A helical minibinder against PTS glucose transporter subunit IIA

A surface that mixes hydrophobic and charged groups poses a double problem: a binder has to cover the nonpolar side chains without stranding their polar neighbours away from water. This site on PTS glucose transporter subunit IIA, from Sporomusaceae bacterium SG130, set methionine, phenylalanine and valines among histidines, threonines and acidic residues. Every structure and every effect on binding described here was computed, not measured.

Target sequence: MFGLFSKKSQLLAPLDGSVIAIDQVPDAVFAQKTVGDGAAIADVTGDLVCAPADGSLEMVFHTNHAFVVKTTDELEVLVHIGINTVELKGQGFERLVEPGTAVKAGQPIIRIDRSVILGAGLSLVTPVVITNGALLSSLEAAVGKTVKAGQDMLLSYKQK

Starting design, a 66-residue minibinder: SREEIEREIEELENEFDDDSKYFFELLEKEKEEGSSEYEEEIERMRKKLREAIQELIKLYRELRKQ

The binder met the site with two helices. Each variant was made from the incumbent, the best design up to that point, and compared with it.

The first mutation was R61T, in helix 2. Binder Arg61 formed salt bridges with target Glu58 and Glu76, while lying near the like charge of target Lys70. The variant was predicted to bind worse. Threonine only grazed Glu58, which suggested that the salt bridges had outweighed any repulsion from the lysine.

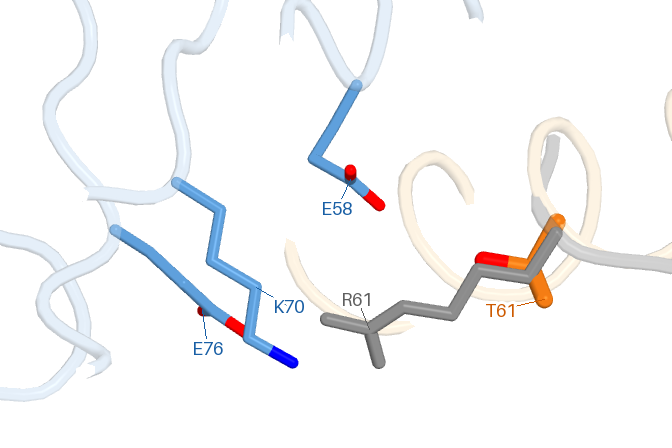
R61T beside target Glu58, Lys70 and Glu76, with the old side chain in gray, the new one in orange and target residues in blue. Only one of the repeated predictions is pictured each time, with dashes for its possible hydrogen bonds; a bond that most other predictions lack is treated as absent in the text.

E13Y/L49V/I53L changed both helices. Binder Glu13 lay against target Phe61 and His62, hydrogen bonding to the histidine's backbone and side chain; binder Leu49 touched target Thr34, and binder Ile53 touched target Val35 and Thr131. Computed binding went down sharply. Tyr13 reached further, to target His65 and Val86, and exchanged the His62 hydrogen bonds for bonding to His65. Val49 kept Thr34, Leu53 lost Thr131, and binder Glu10, Phe16 and Asp17 all lost contacts. The bulky tyrosine may have displaced helix 1, but no mutation was isolated.

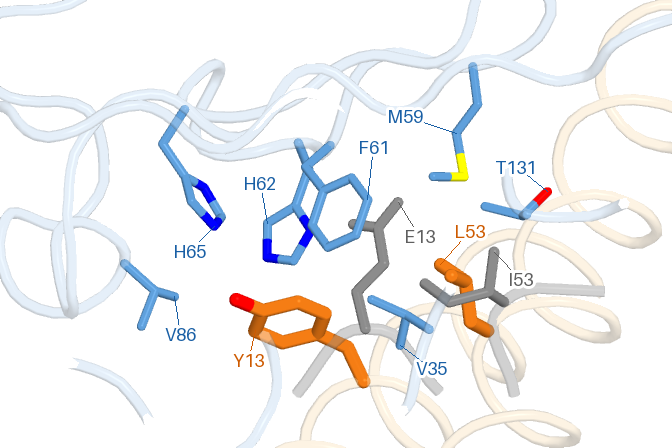
E13Y and I53L among target residues including Val35, Phe61, His62, His65 and Thr131.

L56Y put an aromatic ring in place of a helix 2 leucine that rested on target Met59 and Phe61. The calculation strongly disfavored it. No reliable bound arrangement emerged, so there were no new contacts to read; possibly the ring was too large for the space.

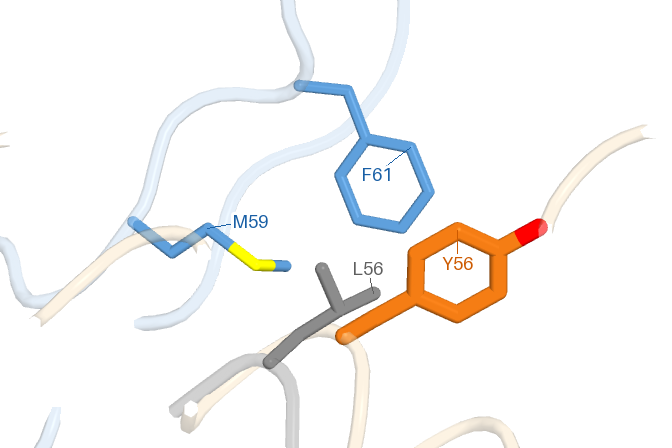
L56Y with target Met59 and Phe61.

Y60F removed the hydroxyl from binder Tyr60, a helix 2 residue that touched target Met59 and Pro99 and hydrogen bonded to the backbone of target Val60. This mutation was predicted to improve binding, and the variant became the incumbent. Phenylalanine kept the Met59 and Pro99 contacts without the hydrogen bond. A hydroxyl must shed water to enter an interface, and here its bond may not have repaid that cost.

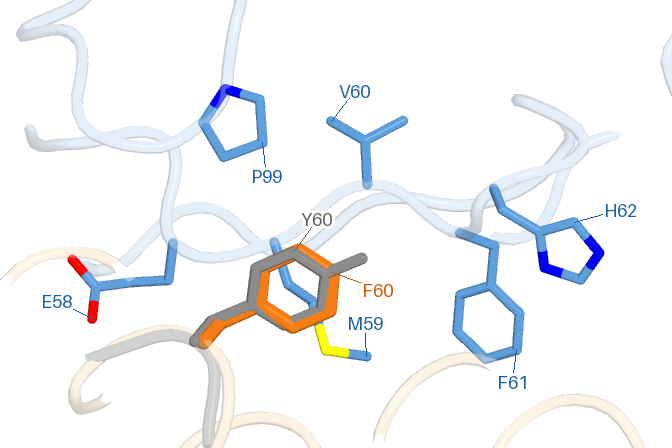
Y60F with target Met59, Val60, Pro99 and neighbouring residues.

Next, L49Y enlarged the helix 2 leucine that touched target Thr34. It was expected to hurt badly. The tyrosine contacted target Val29 and Val35 as well as Thr34, while binder Phe16 lost its hold on Val35. The ring probably competed for space that the binder already filled.

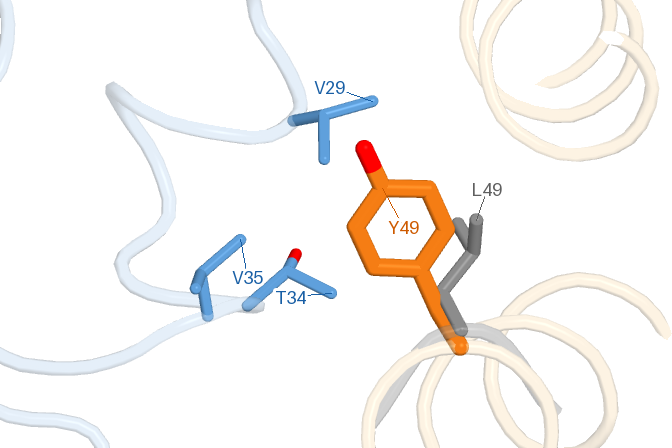
L49Y with target Val29, Thr34 and Val35.

E13Q kept the shape but removed the charge of binder Glu13, which touched target Phe61 and hydrogen bonded to target His62. The variant was predicted to bind much worse. Glutamine reproduced the old contacts, and binder Asn14 even gained a hydrogen bond to His62, so the contacts did not explain the result. One possibility was that the histidine preferred a negatively charged partner.

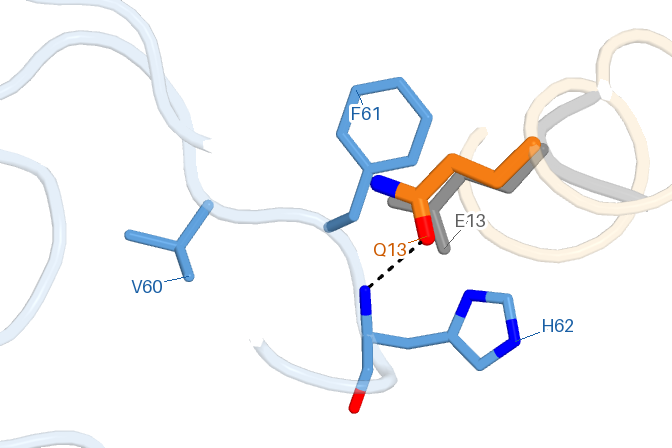
E13Q with target Val60, Phe61 and His62.

E13V/I53E/L56E replaced the binder glutamate at target Phe61 and His62 with valine. It also put acids in place of binder Ile53, on target Val35 and Thr131, and binder Leu56, on target Met59 and Phe61. Computed binding fell steeply, and the binder could not be placed with confidence. Loss of hydrogen bonding and burial of charge were both plausible causes, which this variant could not separate.

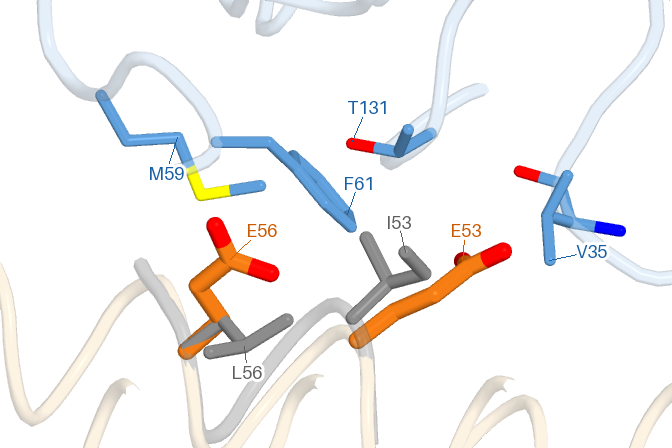
I53E and L56E laid onto the earlier design's pose, with target Val35, Met59, Phe61 and Thr131.

E13I/F23L/F60W again replaced the partner of target His62, along with binder Phe23, which covered target Ala28 and Val29, and binder Phe60, which covered target Met59 and Pro99. The combination was predicted to impair binding severely. It gave no trustworthy model of the complex. Isoleucine has no side-chain hydrogen bonds to offer, leucine covers less than phenylalanine, and tryptophan needs more room; any of these could have contributed.

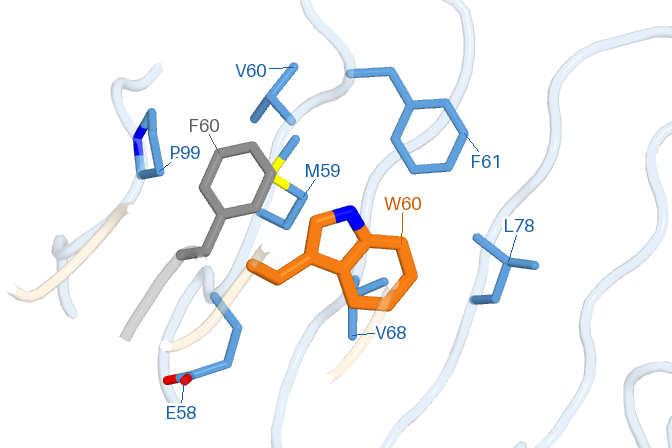
F60W among target residues including Met59, Val68, Leu78 and Pro99.

L56V shortened the binder leucine lying across target Met59 and Phe61. This variant was heavily disfavored by the calculation. Valine still reached Met59 but not Phe61. Poorer coverage may have combined with the low helix propensity of a β-branched side chain.

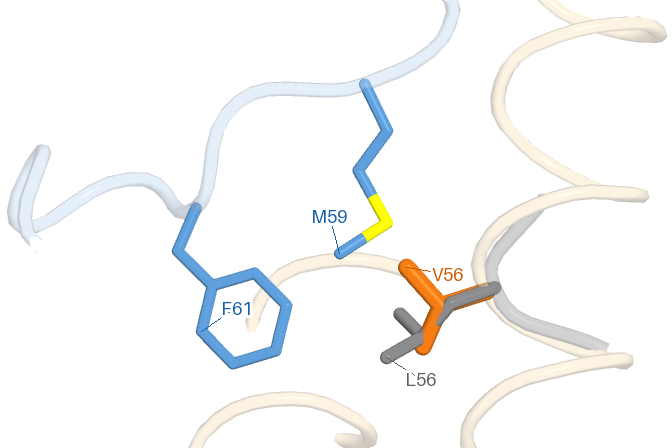
L56V with target Met59 and Phe61.

L56E offered a carboxylate in place of the same leucine on target Met59 and Phe61. Computed binding went down, though less than with valine. Glutamate also kept only Met59, so the missing Phe61 contact could not explain the difference. Perhaps its flexible, helix-friendly side chain fitted better than valine or tyrosine, while still paying for a charge beside nonpolar surface.

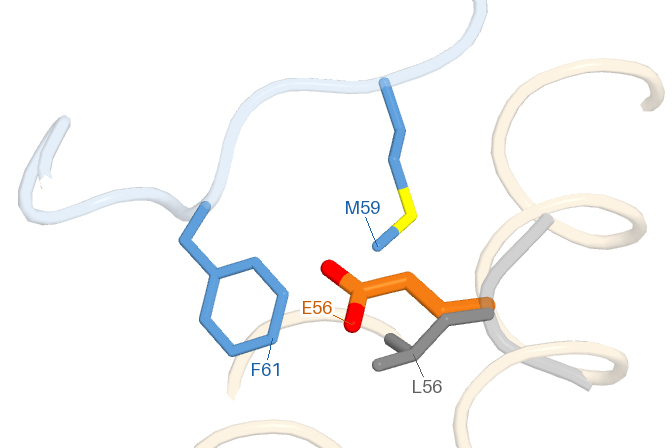
L56E with target Met59 and Phe61.

In helix 1, E10D took a methylene from the glutamate that leaned against target His62. The mutation was expected to hurt. Aspartate made no lasting contact with the target, and since the charge was unchanged, shorter reach was a likely cause.

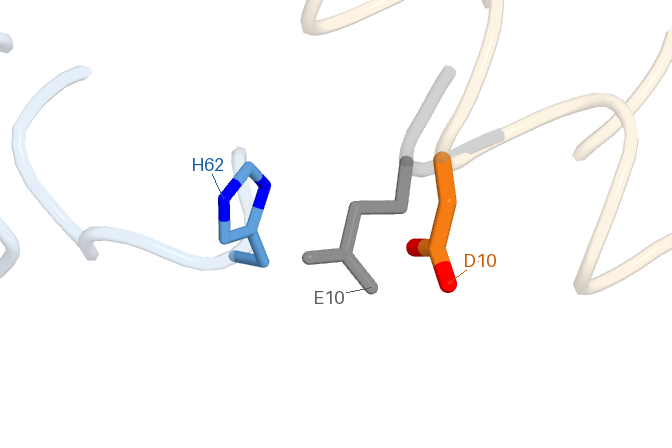
E10D with target His62.

Further along helix 1, L27Y replaced a leucine that touched target Gln32. The variant was predicted to bind better and became the incumbent, now carrying L27Y/Y60F. Tyrosine lay against target Ala28 and Gln32 and hydrogen bonded to the glutamine, so a ring with a polar tip seemed to suit this partly polar patch. Elsewhere, binder Gln54 gained a hydrogen bond to target Glu76, binder Arg46 lost its bond to Gln32, and binder Leu56 lost contact with target Phe61.

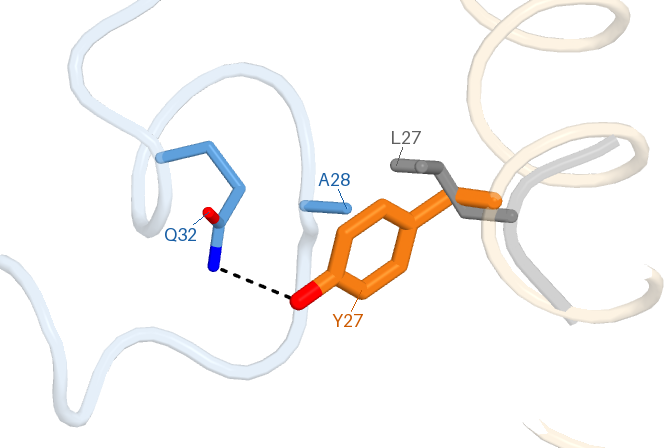
L27Y with target Ala28 and Gln32.

F23Y added a hydroxyl to the binder ring covering target Ala28 and Val29. Computed binding stayed about level, and the mutation was not kept. Tyrosine held the old contacts and hydrogen bonded to target Thr34, which binder Arg50 now also touched. The new bond may have only balanced the cost of desolvation.

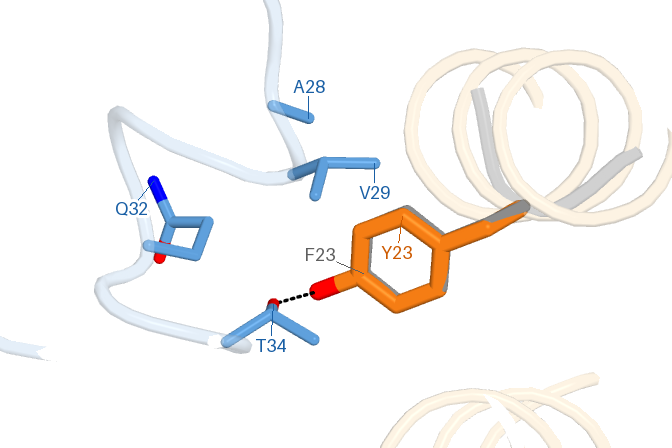
F23Y with target Ala28, Val29, Gln32 and Thr34.

S20M/F60L/R64M spanned both helices. Binder Ser20 just brushed target Val29, and binder Phe60 sat on target Met59 and Pro99. Binder Arg64 touched target Gly100 and held target Glu58 through a salt bridge and a backbone hydrogen bond. The variant was predicted to bind far worse. Met20 contacted target Val29 and Phe30, and Leu60 kept the ring's partners, but Met64 only skimmed Pro99 and Gly100. The smaller residue at position 60 or the loss of Glu58 could have been responsible.

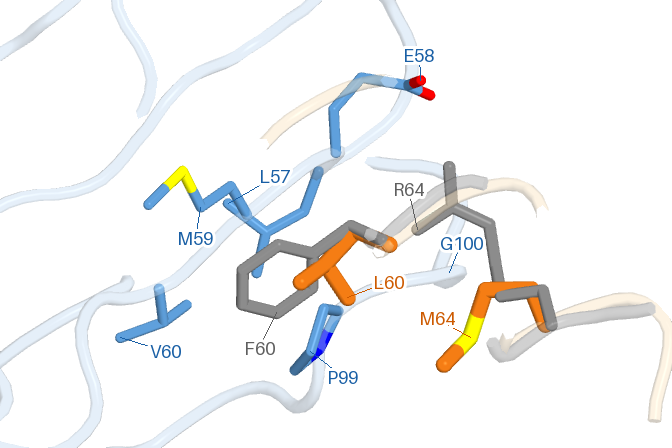
F60L and R64M with target Glu58, Met59, Pro99, Gly100 and neighbouring residues.

I53E, this time alone, replaced the binder isoleucine on target Val35 and Thr131. It was predicted to impair binding greatly, and no dependable binding mode was found. The likely reason was that a carboxylate could not be buried in such nonpolar surroundings without a compensating charge.

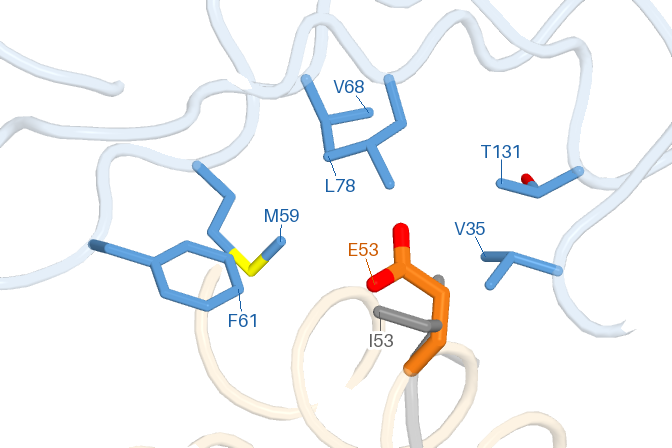
I53E with target Val35, Met59, Phe61, Val68, Leu78 and Thr131.

S20M alone lengthened the binder serine that scarcely reached target Val29. The calculation neither favored nor disfavored it, and the incumbent stayed. Methionine settled against target Val29 and Phe30, but binder Ile53 lost target Val35 and binder Gln54 lost its hydrogen bond to target Thr131. Gains and losses apparently cancelled, which also suggested that S20M was not the main liability in S20M/F60L/R64M.

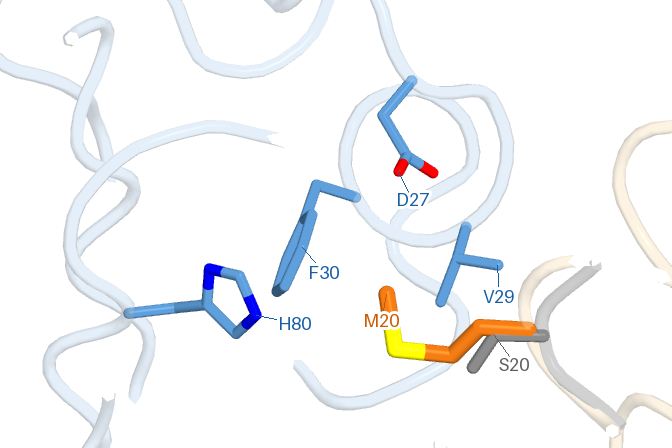
S20M with target Asp27, Val29, Phe30 and His80.

F24V/I53L/I57L exchanged hydrophobic residues for others. Binder Phe24 made only glancing contact with target Ala28, binder Ile53 touched target Val35 and Thr131, and binder Ile57 touched target Met59 and Glu76. Computed binding went up, and all three mutations joined the incumbent. Val24 remained marginal, Leu53 kept its predecessor's partners, and Leu57 contacted Met59 and target Val68. Binder Arg50 gained target Thr34, while binder Gln54 lost its bond to Thr131, and binder Arg61 left both Glu76 and target Lys70. Leucines may have fitted the nonpolar surface and the helix better, though no single mutation could be credited. Their success made I53L a less likely culprit in E13Y/L49V/I53L.

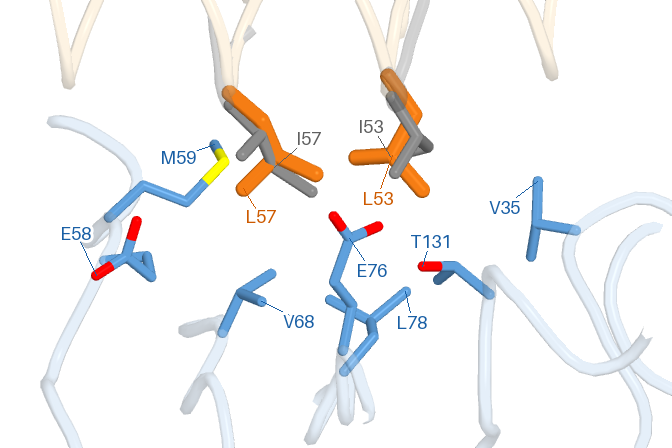
I57L and I53L among target residues including Val35, Met59, Val68, Glu76 and Thr131.

R64I replaced the binder arginine that touched target Gly100 and bonded to the side chain and backbone of target Glu58. Predicted binding was essentially unchanged, so the incumbent stood. Isoleucine rested against target Pro99 and Gly100, binder Leu56 regained target Phe61, and binder Arg61 recovered its salt bridge to target Glu76, near Lys70. These contacts seemed to make up for the lost Glu58 bonds.

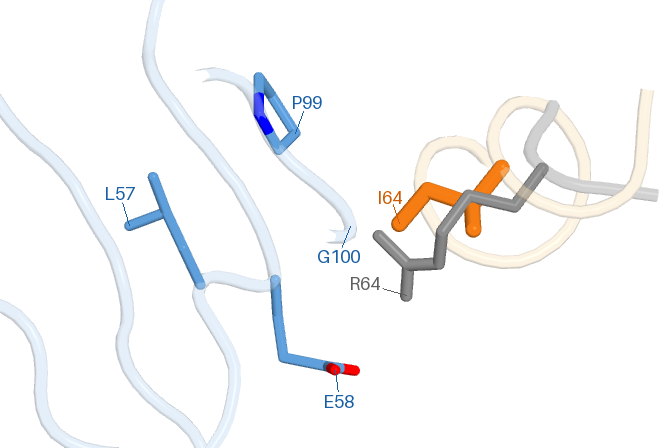
R64I with target Leu57, Glu58, Pro99 and Gly100.

The best design overall carried F24V/L27Y/I53L/I57L/Y60F. It was predicted to bind far better than the starting design, and its interface was modelled with confidence.

Final sequence: SREEIEREIEELENEFDDDSKYFVELYEKEKEEGSSEYEEEIERMRKKLREALQELLKLFRELRKQ

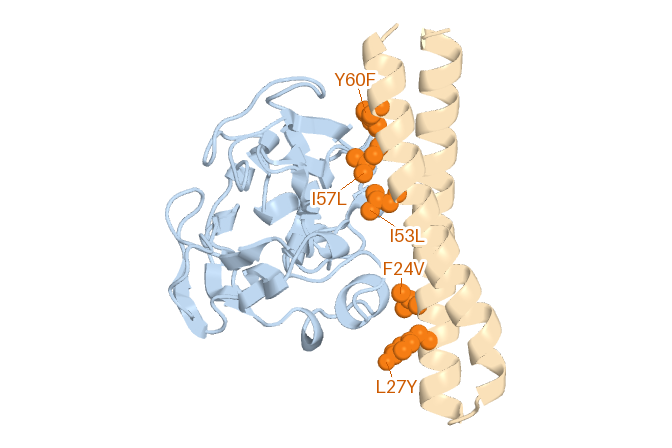
The final complex, with the target in pale blue, the binder in pale orange and the side chains that differ from the start as orange spheres.

The predictions favored a nonpolar stripe along binder helix 2: Leu49 on target Thr34, Leu53 on Val35 and Thr131, Leu56 on Met59, Leu57 on Met59 and Val68, and Phe60 on Met59 and Pro99. The leucines at 53 and 57 were favored only as a set with Val24, whereas phenylalanine was preferred to tyrosine at 60 on its own. On helix 1, the favored design set Glu10 and Glu13 against target His62, Phe16 on Val35 and Phe61, an aromatic residue at 23 on Ala28 and Val29, and Tyr27 hydrogen bonded to Gln32. Binder Arg50, Gln54 and Arg64 supplied polar contacts around this core, although position 64 also accepted isoleucine.

The calculation argued against a charge at binder position 53 or 56, tyrosine at 49 or 56, valine at 56, a shorter acid at 10, a neutral amide at 13 and, in the starting design, threonine at 61. Added contacts alone did not reliably raise computed binding; the predictions favored side chains whose size and polarity matched the patch of target beneath them.